The target is a BrnT family toxin from Acidobacteriota.

Target sequence: MFDWDRSNLRKIRAHRIKREEVEQALFNDPIPVYEQDVEGERRYVYYGETYAGRLLAVIVTERGDNIRVVTAYDLDAGQRRDYFERRAQGE

Starting antibody Fv, with residues numbered sequentially along each chain: VH: EVQLQQSGAELVKPGSSVKISCKTSGDSYTFYQTNWVKQSHGKSLEWIGNILPDSGTTRYNQKFKGKATLTVDKSSSTAYIQLNSLTSEDSAVYYCARTRLKLSTRLIFIVDYWGQGTTLTVSS VL: DIVMTQSPASLSASVGDTVTITCRASEFIESFLTWYQQKQGGSPQLLVYAASNLADAVPSRFSGSGSGTQFSLKINRLQPEDFGTYYCQHQDPGRLAFGGGTKLEIK

The two are predicted to dock like this:
Amino acid sequence: MFDWDRSNLRKIRAHRIKREEVEQALFNDPIPVYEQDVEGERRYVYYGETYAGRLLAVIVTERGDNIRVVTAYDLDAGQRRDYFERRAQGE
Amino acid sequence: EVQLQQSGAELVKPGSSVKISCKTSGDSYTFYQTNWVKQSHGKSLEWIGNILPDSGTTRYNQKFKGKATLTVDKSSSTAYIQLNSLTSEDSAVYYCARTRLKLSTRLIFIVDYWGQGTTLTVSS
Amino acid sequence: DIVMTQSPASLSASVGDTVTITCRASEFIESFLTWYQQKQGGSPQLLVYAASNLADAVPSRFSGSGSGTQFSLKINRLQPEDFGTYYCQHQDPGRLAFGGGTKLEIK
């Protein structure tokens, strides 16, 4: 469940990303990249592809039973290679 | 408790169209993907497509492109499937089913709730 | 596309028996396999997700196992309410792939 508010919408808009693109990337079999703890909050980083083919990193956390998007951004050249290499390995 | 309530059974003529509804209730913070699934009498389950309730973005099984159109009314938490150019082969039970996300080492997709089904009979 | 193959297609058993139903994926799917139960006249109901996690309110006599391409659903001490059809399912790039089902009938 996505928890959209002024704060996280501002973050993705700064990268010129629409919330629908983030949602598509998360529902399009995203690849897990890493997990991290930030000030007691577990964060999950996924690489995902929108239906139009845009490659995003999406950072999410749990909030109760819901999922909250922390931020999202376009993959750079090295991250795009990592994405395609992982897909080729069956990820 | 989450419930998916579908519209009632339909008896229609060949060549016509029908629109089946699926209303979600019982959860104030639900983000989900609504799937539509066809089950021909006594046969296996066949995925038609899905729709994101917030954006209305759709994905279709290639077999059903042109046959099915998925829409959503976000304000009423209601998803719809429209089936066009009906033939007797479209006679089936149609289900809506909800996919939610579970965070883990890998993002897990769980189809956790199903509607009661809507029987469509296309009589010649 | 990933093909899910269930066996057996049908199975007769008595109340109190233990049965095992299998599901094969045509490709490696790790542990991302779901089991559903459909009783006659009803809709499918979630039973097991991620190969081995029981859904809420599912009795502990049900257990799922497996990973990769081979998966099993085991039902201990069958009860009258366990008879019906069981489906396995995998979500493959934004779509659902269902097995053909296993009908569990009273002997």
């Amino acid at each position: 469940m996505f928890d959209w508010d002024r704060s996280n919408l501002r973050k993705i808009r700064a990268h010129r990303i629409k919330r629908e693109e983030v949602e598509q990337a998360l529902f399009n079999d995203p690849i897990p990249v890493y997990e991290q703890d930030v000030e007691g909050e577990r964060r999950y980083v996924y690489y995902g592809e929108t239906y139009a083919g845009r490659l995003l990193a999406v950072i999410v956390t749990e909030r109760g039973d819901n999922i909250r998007v922390v931020t999202a951004y376009d993959l750079d050249a090295g991250q795009r290679r990592d994405y395609f290499e992982r897909r080729a390995q069956g990820e | 408790e989450v419930q998916l309530q579908q519209s009632g059974a339909e008896l229609v003529k060949p060549g016509s169209s029908v629109k089946i509804s699926c209303k979600t209730s019982g959860d104030s913070y639900t983000f989900y993907q609504t799937n539509w699934v066809k089950q021909s009498h006594g046969k296996s389950l066949e995925w038609i497509g899905n729709i994101l309730p917030d954006s209305g973005t759709t994905r279709y099984n290639q077999k059903f492109k042109g046959k099915a159109t998925l829409t959503v009314d976000k304000s009423s938490s209601t998803a719809y499937i429209q089936l066009n150019s009906l033939t007797s082969e479209d006679s089936a039970v149609y289900y809506c089913a909800r996919t939610r996300l579970k965070l883990s080492t890998r993002l897990i997709f769980i189809v956790d709730y199903w509607g009661q089904g809507t029987t469509l009979t296309v009589s010649s | 596309d990933i093909v899910m193959t269930q066996s057996p297609a049908s199975l007769s058993a008595s109340v109190g028996d233990t049965v095992t139903i299998t599901c094969r994926a045509s490709e490696f799917i790790e542990s991302f396999l779901t089991w559903y139960q459909q009783k006659q006249g009803g809709s499918p109901q979630l039973l097991v997700y991620a190969a081995s996690n029981l859904a809420d309110a599912v009795p502990s006599r049900f257990s799922g196992s497996g990973s990769g391409t081979q998966f099993s659903l085991k039902i201990n001490r069958l009860q009258p309410e366990d008879f019906g059809t069981y489906y396995c399912q995998h979500q493959d790039p934004g779509r659902l792939a269902f097995g053909g089902g296993t009908k569990l009938e009273i002997k």

All structures and binding changes described here are computed predictions, not laboratory measurements.

Step 1 changes VH Arg106 to Ile and VH Leu107 to Phe in CDR-H3, where they rest against target Pro32 and Tyr46, respectively. If this pair is tested, it should come out level with the template, meaning the best design so far, here the starting Fv. Ile106 makes no lasting contact, while Phe107 covers target Pro30, Pro32 and Tyr46. The larger ring may make up for what the arginine leaves behind. The template is unchanged.

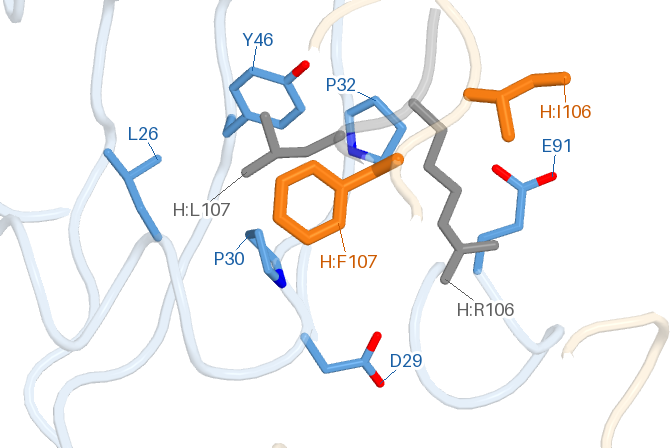
VH Arg106 to Ile and Leu107 to Phe near target Pro30, Pro32 and Tyr46, with old side chains gray, new ones orange and target residues blue. In every panel, a dashed line is a polar contact in that particular model; some don't hold up in repeat predictions, and the text doesn't count them.

Step 2 changes VH Leu101 to Asn and VH Thr105 to Ile, also in CDR-H3. The leucine packs against target Phe27 and Ile67, and the threonine grazes target Glu35. These replacements may render the binder much less potent than the template, as the prediction no longer settles on a reliable complex. Putting an amide against two hydrophobic residues is a plausible cause, but the pair cannot be separated. Neither is kept.

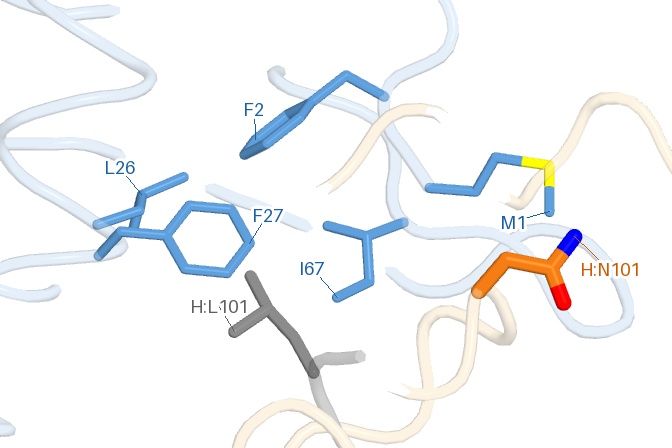
VH Leu101 to Asn, overlaid on the template's pose, near target Phe27 and Ile67.

Step 3 changes VH Tyr29 to Trp in CDR-H1, where the tyrosine lies against target Met1 and Asn66. Relative to the template, this makes a binder predicted to be equivalent. Trp29 finds no stable partner, and VH Tyr32 picks up a contact with target Met1. The tyrosine's contacts thus seem dispensable, though nothing is gained and it stays.

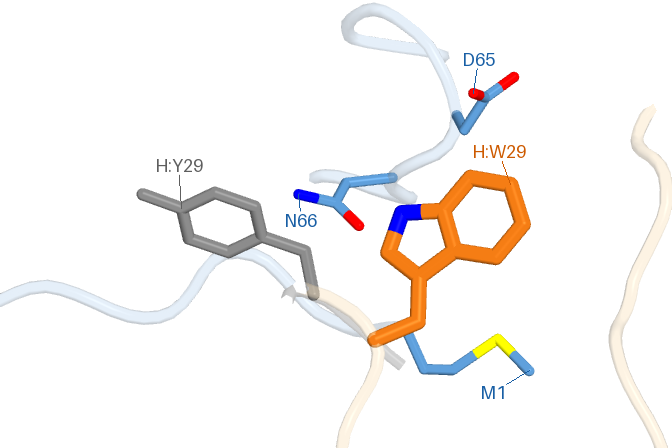
VH Tyr29 to Trp near target Met1, Asp65 and Asn66.

Step 4 combines VH Tyr29 to Trp with VH Gln33 to Arg. Tyr29 again starts beside target Met1 and Asn66, while Gln33, in the same loop, touches target Phe27. Predicted binding deteriorates sharply from the template's, leaving no dependable docking position, and both are dropped. Since Trp29 alone is tolerated, Arg33 is the likely cause, perhaps because its long, charged side chain is hard to bury beside Phe27.

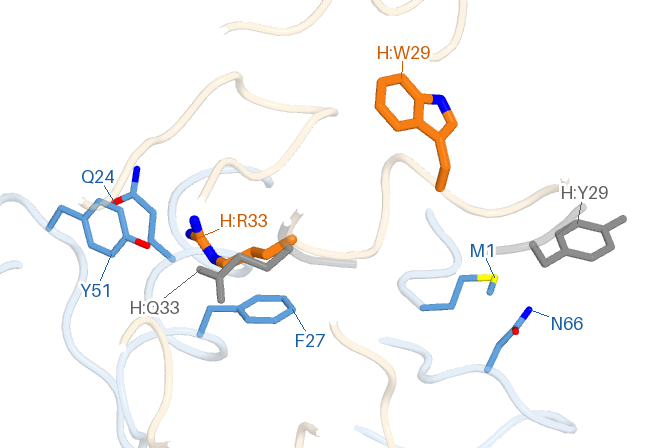
VH Gln33 to Arg and Tyr29 to Trp, overlaid on the template's pose, near target Met1, Phe27 and Asn66.

Step 5 changes VH Arg59 to Ser and VH Leu107 to Phe. Arg59, in CDR-H2, hydrogen-bonds to target Asn28 and lies against target Tyr51, while Leu107 touches target Tyr46. If tested, this variant should fall far behind the template, which is retained. No convincing complex emerges. Phe107 is tolerated in step 1, so suspicion falls on the loss of the arginine's reach, although neither step isolates a replacement.

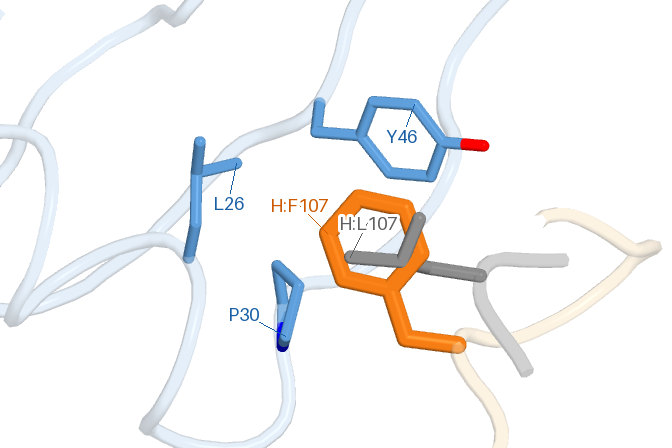
VH Leu107 to Phe near target Leu26, Pro30 and Tyr46.

Step 6 changes only VH Leu107 to Ile, at the contact with Tyr46 on a target strand. The model suggests this may render the binder far more potent than the template. Ile107 touches both target Tyr46 and Pro30, VH Leu103 gains a backbone hydrogen bond with target Glu62, and VL Pro93 meets target Asp29. Phe107 also reaches Pro30, so that contact alone is unlikely to explain the gain. Isoleucine branches close to the backbone and may hold CDR-H3 in a better-fitting shape. This design becomes the template.

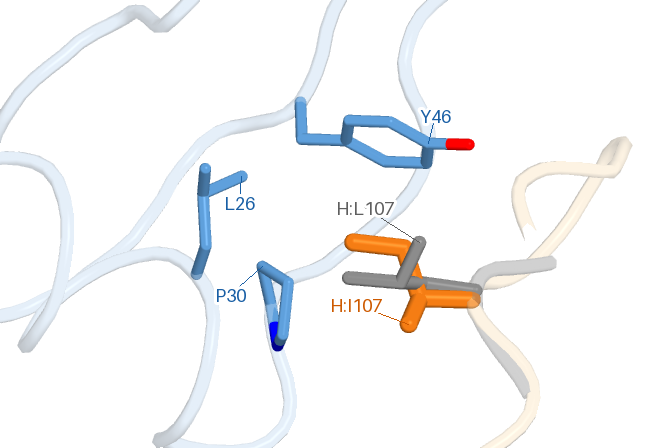
VH Leu107 to Ile near target Leu26, Pro30 and Tyr46.

Step 7 changes VH Thr30 to Ala in CDR-H1, where the threonine only brushes target Met1. Relative to the template, the result is expected to be an equivalent binder. Ala30 has no persistent contact, and VH Tyr32 touches Met1 instead. So light a contact evidently matters little, and the template keeps Thr30.

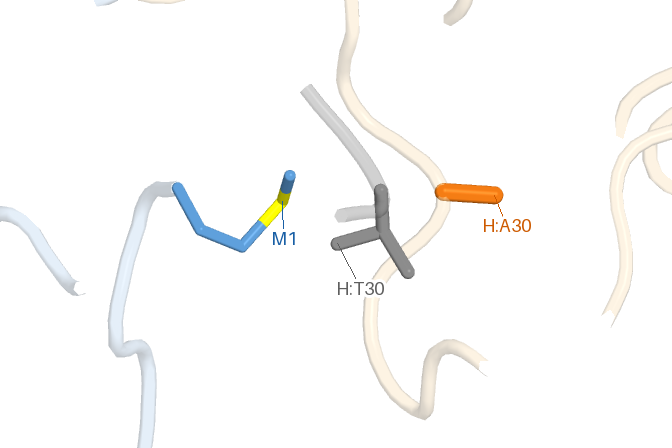
VH Thr30 to Ala near target Met1.

Step 8 changes VH Arg59 to Tyr, revisiting the residue that spans target Asn28 and Tyr51. Modelled binding deteriorates greatly compared with the template. Tyr59 loses the hydrogen bond and only skims Tyr51. Taken with step 5, this suggests that a long, flexible, positive side chain suits the spot better than a small one or a rigid ring. Arg59 stays.

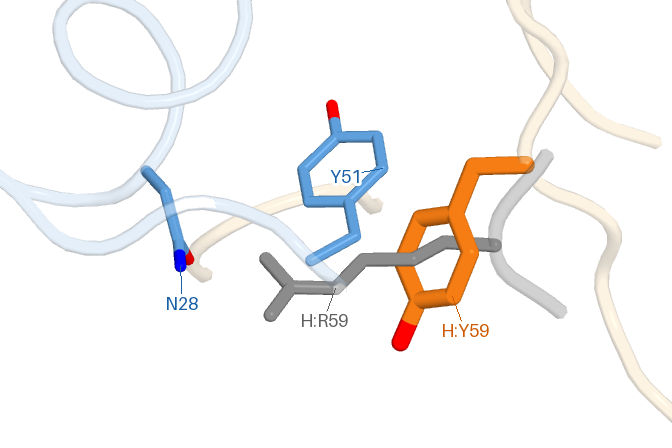
VH Arg59 to Tyr near target Asn28 and Tyr51.

Step 9 changes VH Leu103 to Gly. This CDR-H3 leucine nestles among Tyr44, Tyr46, Val60, Thr61, Glu62 and Ile67 on the target's strands, with a backbone hydrogen bond to Glu62. If the replacement is tested, it should come out well behind the template. Gly103 hardly reaches Glu62 and Ile67, and VH Ile107 loses target Pro30. Glycine probably empties a largely hydrophobic pocket and loosens the loop, which new contacts elsewhere do not offset. Leu103 is retained.

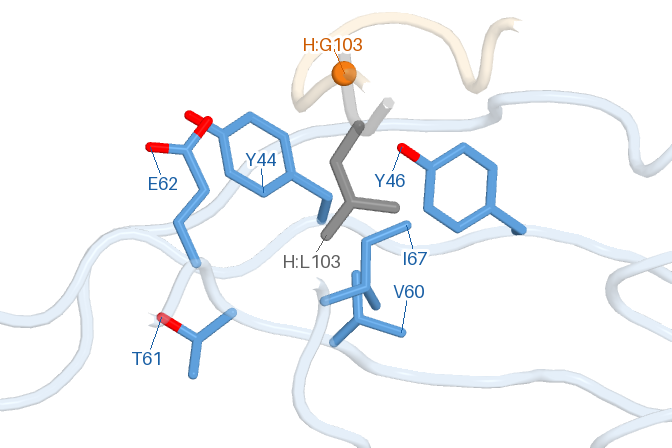
VH Leu103 to Gly near target Tyr44, Tyr46, Val60, Glu62 and Ile67.

Step 10 changes VH Thr57 to Ser and VL Gln91 to Tyr. Thr57, in CDR-H2, hydrogen-bonds to target Gln24 and touches target Tyr51, while Gln91, in CDR-L3, has no regular partner on the target. The pair may render the binder more potent than the template, according to the prediction. Ser57 preserves the bond to Gln24, and Tyr91 forms a new one to the backbone of target Phe27. Tyrosine's longer reach is an appealing explanation, but neither replacement is tried alone. Both enter the template.

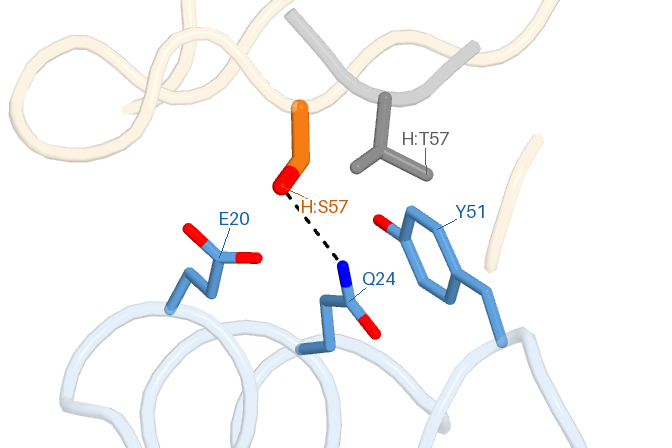
VH Thr57 to Ser near target Glu20, Gln24 and Tyr51.

Step 11 changes VH Leu103 to Phe, in the pocket formed by target Tyr44, Tyr46, Val60, Thr61, Glu62 and Ile67. Relative to the template, this gives a much poorer predicted binder. Phe103 keeps Tyr44, Glu62 and Ile67 but loses the others, and its backbone bonds to target Asp65 instead of Glu62. Neighboring VH Ser104 and Thr105 lose hydrogen bonds to target Tyr46 and Glu35. The ring appears too bulky to seat without shifting the loop, so leucine remains.

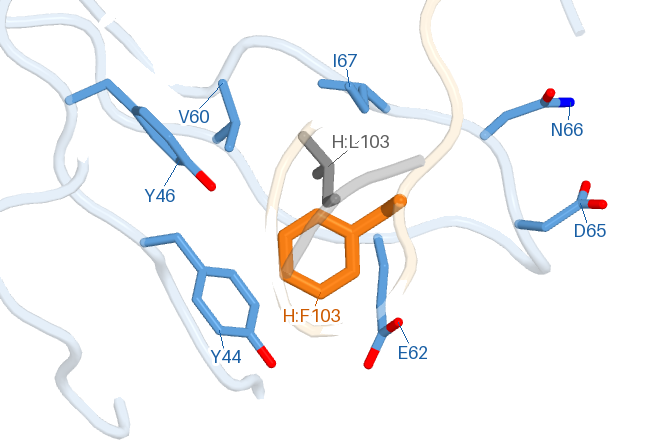
VH Leu103 to Phe near target Tyr44, Val60, Glu62, Asp65 and Ile67.

Step 12 changes VH Leu101 to Gln, where the leucine lies against target Phe27. Computed binding falls far below the template's, and the replacement is discarded. Gln101 still touches Phe27 and even hydrogen-bonds to the backbone of target Leu26. Burying an amide means stripping water from it, a cost that this bond may not repay. The same reasoning fits Asn101 in step 2.

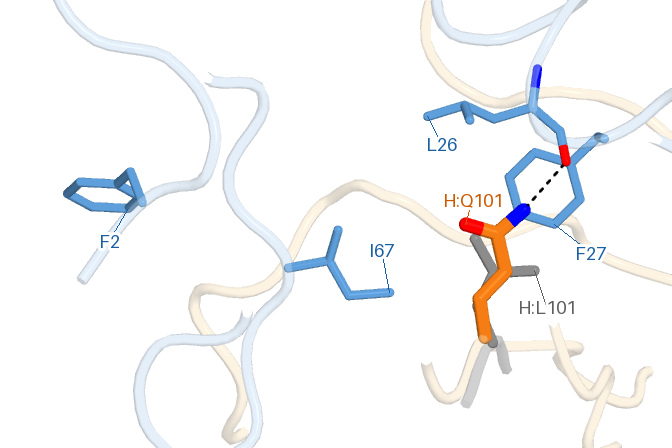
VH Leu101 to Gln near target Phe2, Leu26, Phe27 and Ile67.

Step 13 changes VH Ser104 to Leu, at a CDR-H3 residue whose backbone hydrogen-bonds to target Tyr46. If tested, it should come out behind the template. The bond survives and the leucine side chain adds no contact, so the contacts do not explain the decline. The template keeps serine.

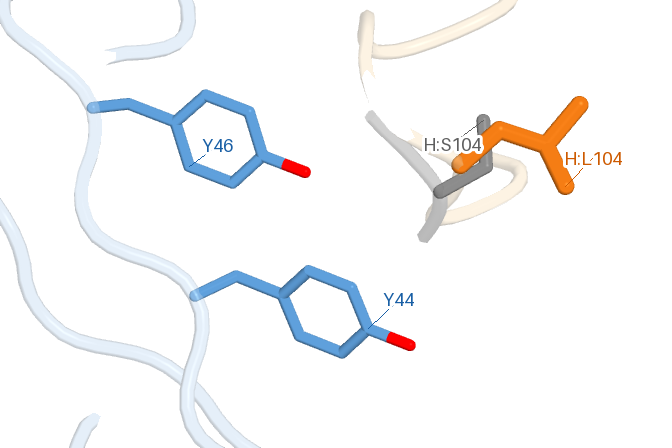
VH Ser104 to Leu near target Tyr44 and Tyr46.

Step 14 changes VH Phe109 to Tyr in CDR-H3, where the ring sits against target Phe27. This may render the binder more potent than the template in the model. Tyr109 packs against target Leu26, Phe27 and Asp29 and hydrogen-bonds to the backbone of Leu26 and Asp29. The added hydroxyl likely satisfies backbone groups exposed where the target's helix ends, without sacrificing the ring. Tyr109 joins the template.

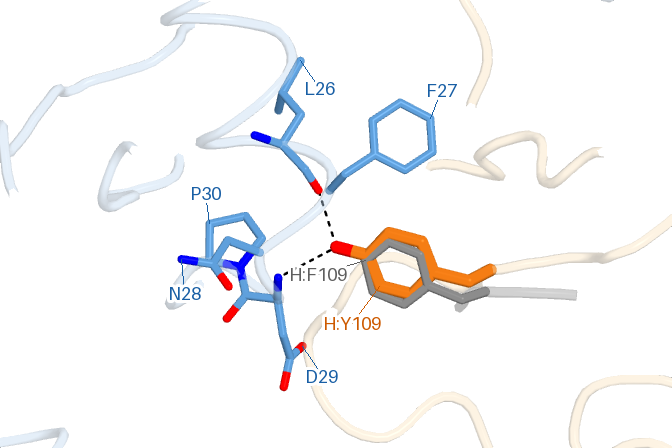
VH Phe109 to Tyr near target Leu26, Phe27 and Asp29.

Step 15 changes VH Ser104 to Asp and VH Tyr109 to Leu. Ser104 bonds through its backbone to target Tyr46, and Tyr109 engages target Leu26, Phe27 and Asp29. Relative to the template, the pair is predicted to make a far poorer binder. Asp104 keeps its backbone bond, but Leu109 touches only Phe27, and VH Leu103 loses its bond to target Glu62. Losing the tyrosine's hydrogen bonds probably hurts, though a new negative charge near an acidic surface may contribute. Neither is carried forward.

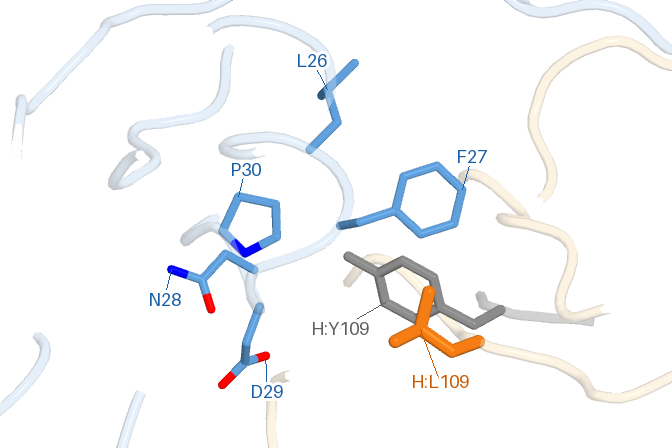
VH Tyr109 to Leu near target Leu26, Phe27 and Asp29.

Step 16 changes VH Gln33 to Met and VH Asp54 to Phe. Gln33 touches target Phe27, while Asp54, in CDR-H2, forms a salt bridge with target Arg19 but sits near the like charge of target Glu23. Predicted binding remains comparable to the template's. Met33 keeps the Phe27 contact, and Phe54 lies against target Arg19 and Glu20. Removing an attraction and a repulsion together may roughly cancel out. The template stands.

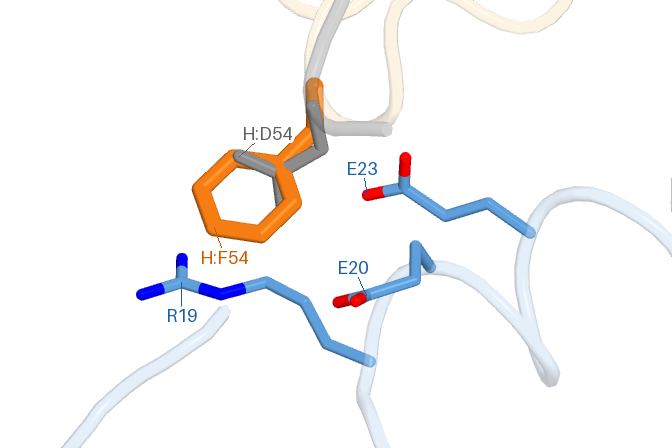
VH Asp54 to Phe near target Arg19, Glu20 and Glu23.

The best design overall comes from step 14 and is predicted to bind far better than the starting Fv. It carries VH Thr57 to Ser, VH Leu107 to Ile, VH Phe109 to Tyr and VL Gln91 to Tyr.

Its sequence is: VH: EVQLQQSGAELVKPGSSVKISCKTSGDSYTFYQTNWVKQSHGKSLEWIGNILPDSGSTRYNQKFKGKATLTVDKSSSTAYIQLNSLTSEDSAVYYCARTRLKLSTRIIYIVDYWGQGTTLTVSS VL: DIVMTQSPASLSASVGDTVTITCRASEFIESFLTWYQQKQGGSPQLLVYAASNLADAVPSRFSGSGSGTQFSLKINRLQPEDFGTYYCQHYDPGRLAFGGGTKLEIK

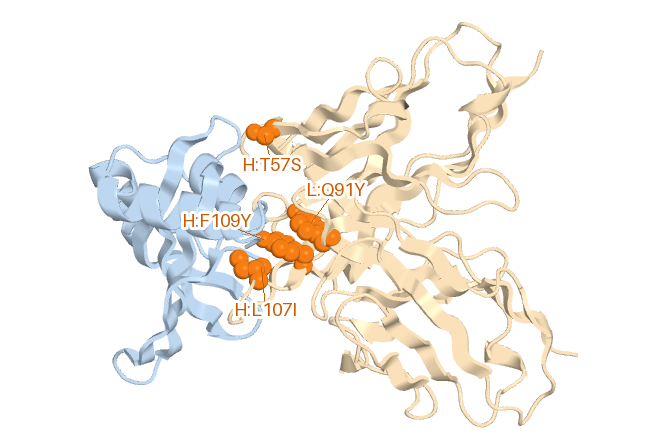
The whole final complex, with the target pale blue, the binder pale orange and side chains that differ from the start shown as orange spheres.

The predictions favor a binder whose CDR-H3 grips both the target's strands and the helix end around target Phe27. They favor leucine at VH 103 for the pocket near target Tyr44, Val60 and Ile67, a nonpolar leucine at VH 101 against Phe27, and isoleucine at VH 107 against target Pro30 and Tyr46. The target backbone from Leu26 to Asp29 welcomes tyrosine hydroxyls, from VH 109 and probably VL 91. Arginine is preferred at VH 59 beside target Tyr51, although its bond to Asn28 is absent from the final model, and serine is preferred at VH 104.

The changes to avoid are emptying or overfilling the VH 103 pocket, placing an amide at VH 101, removing the arginine at VH 59 and, probably, introducing one at VH 33. VH 29 and 30 tolerate the replacements tried, as do VH 54 and 106 within their pairs, but none of these offers a predicted gain.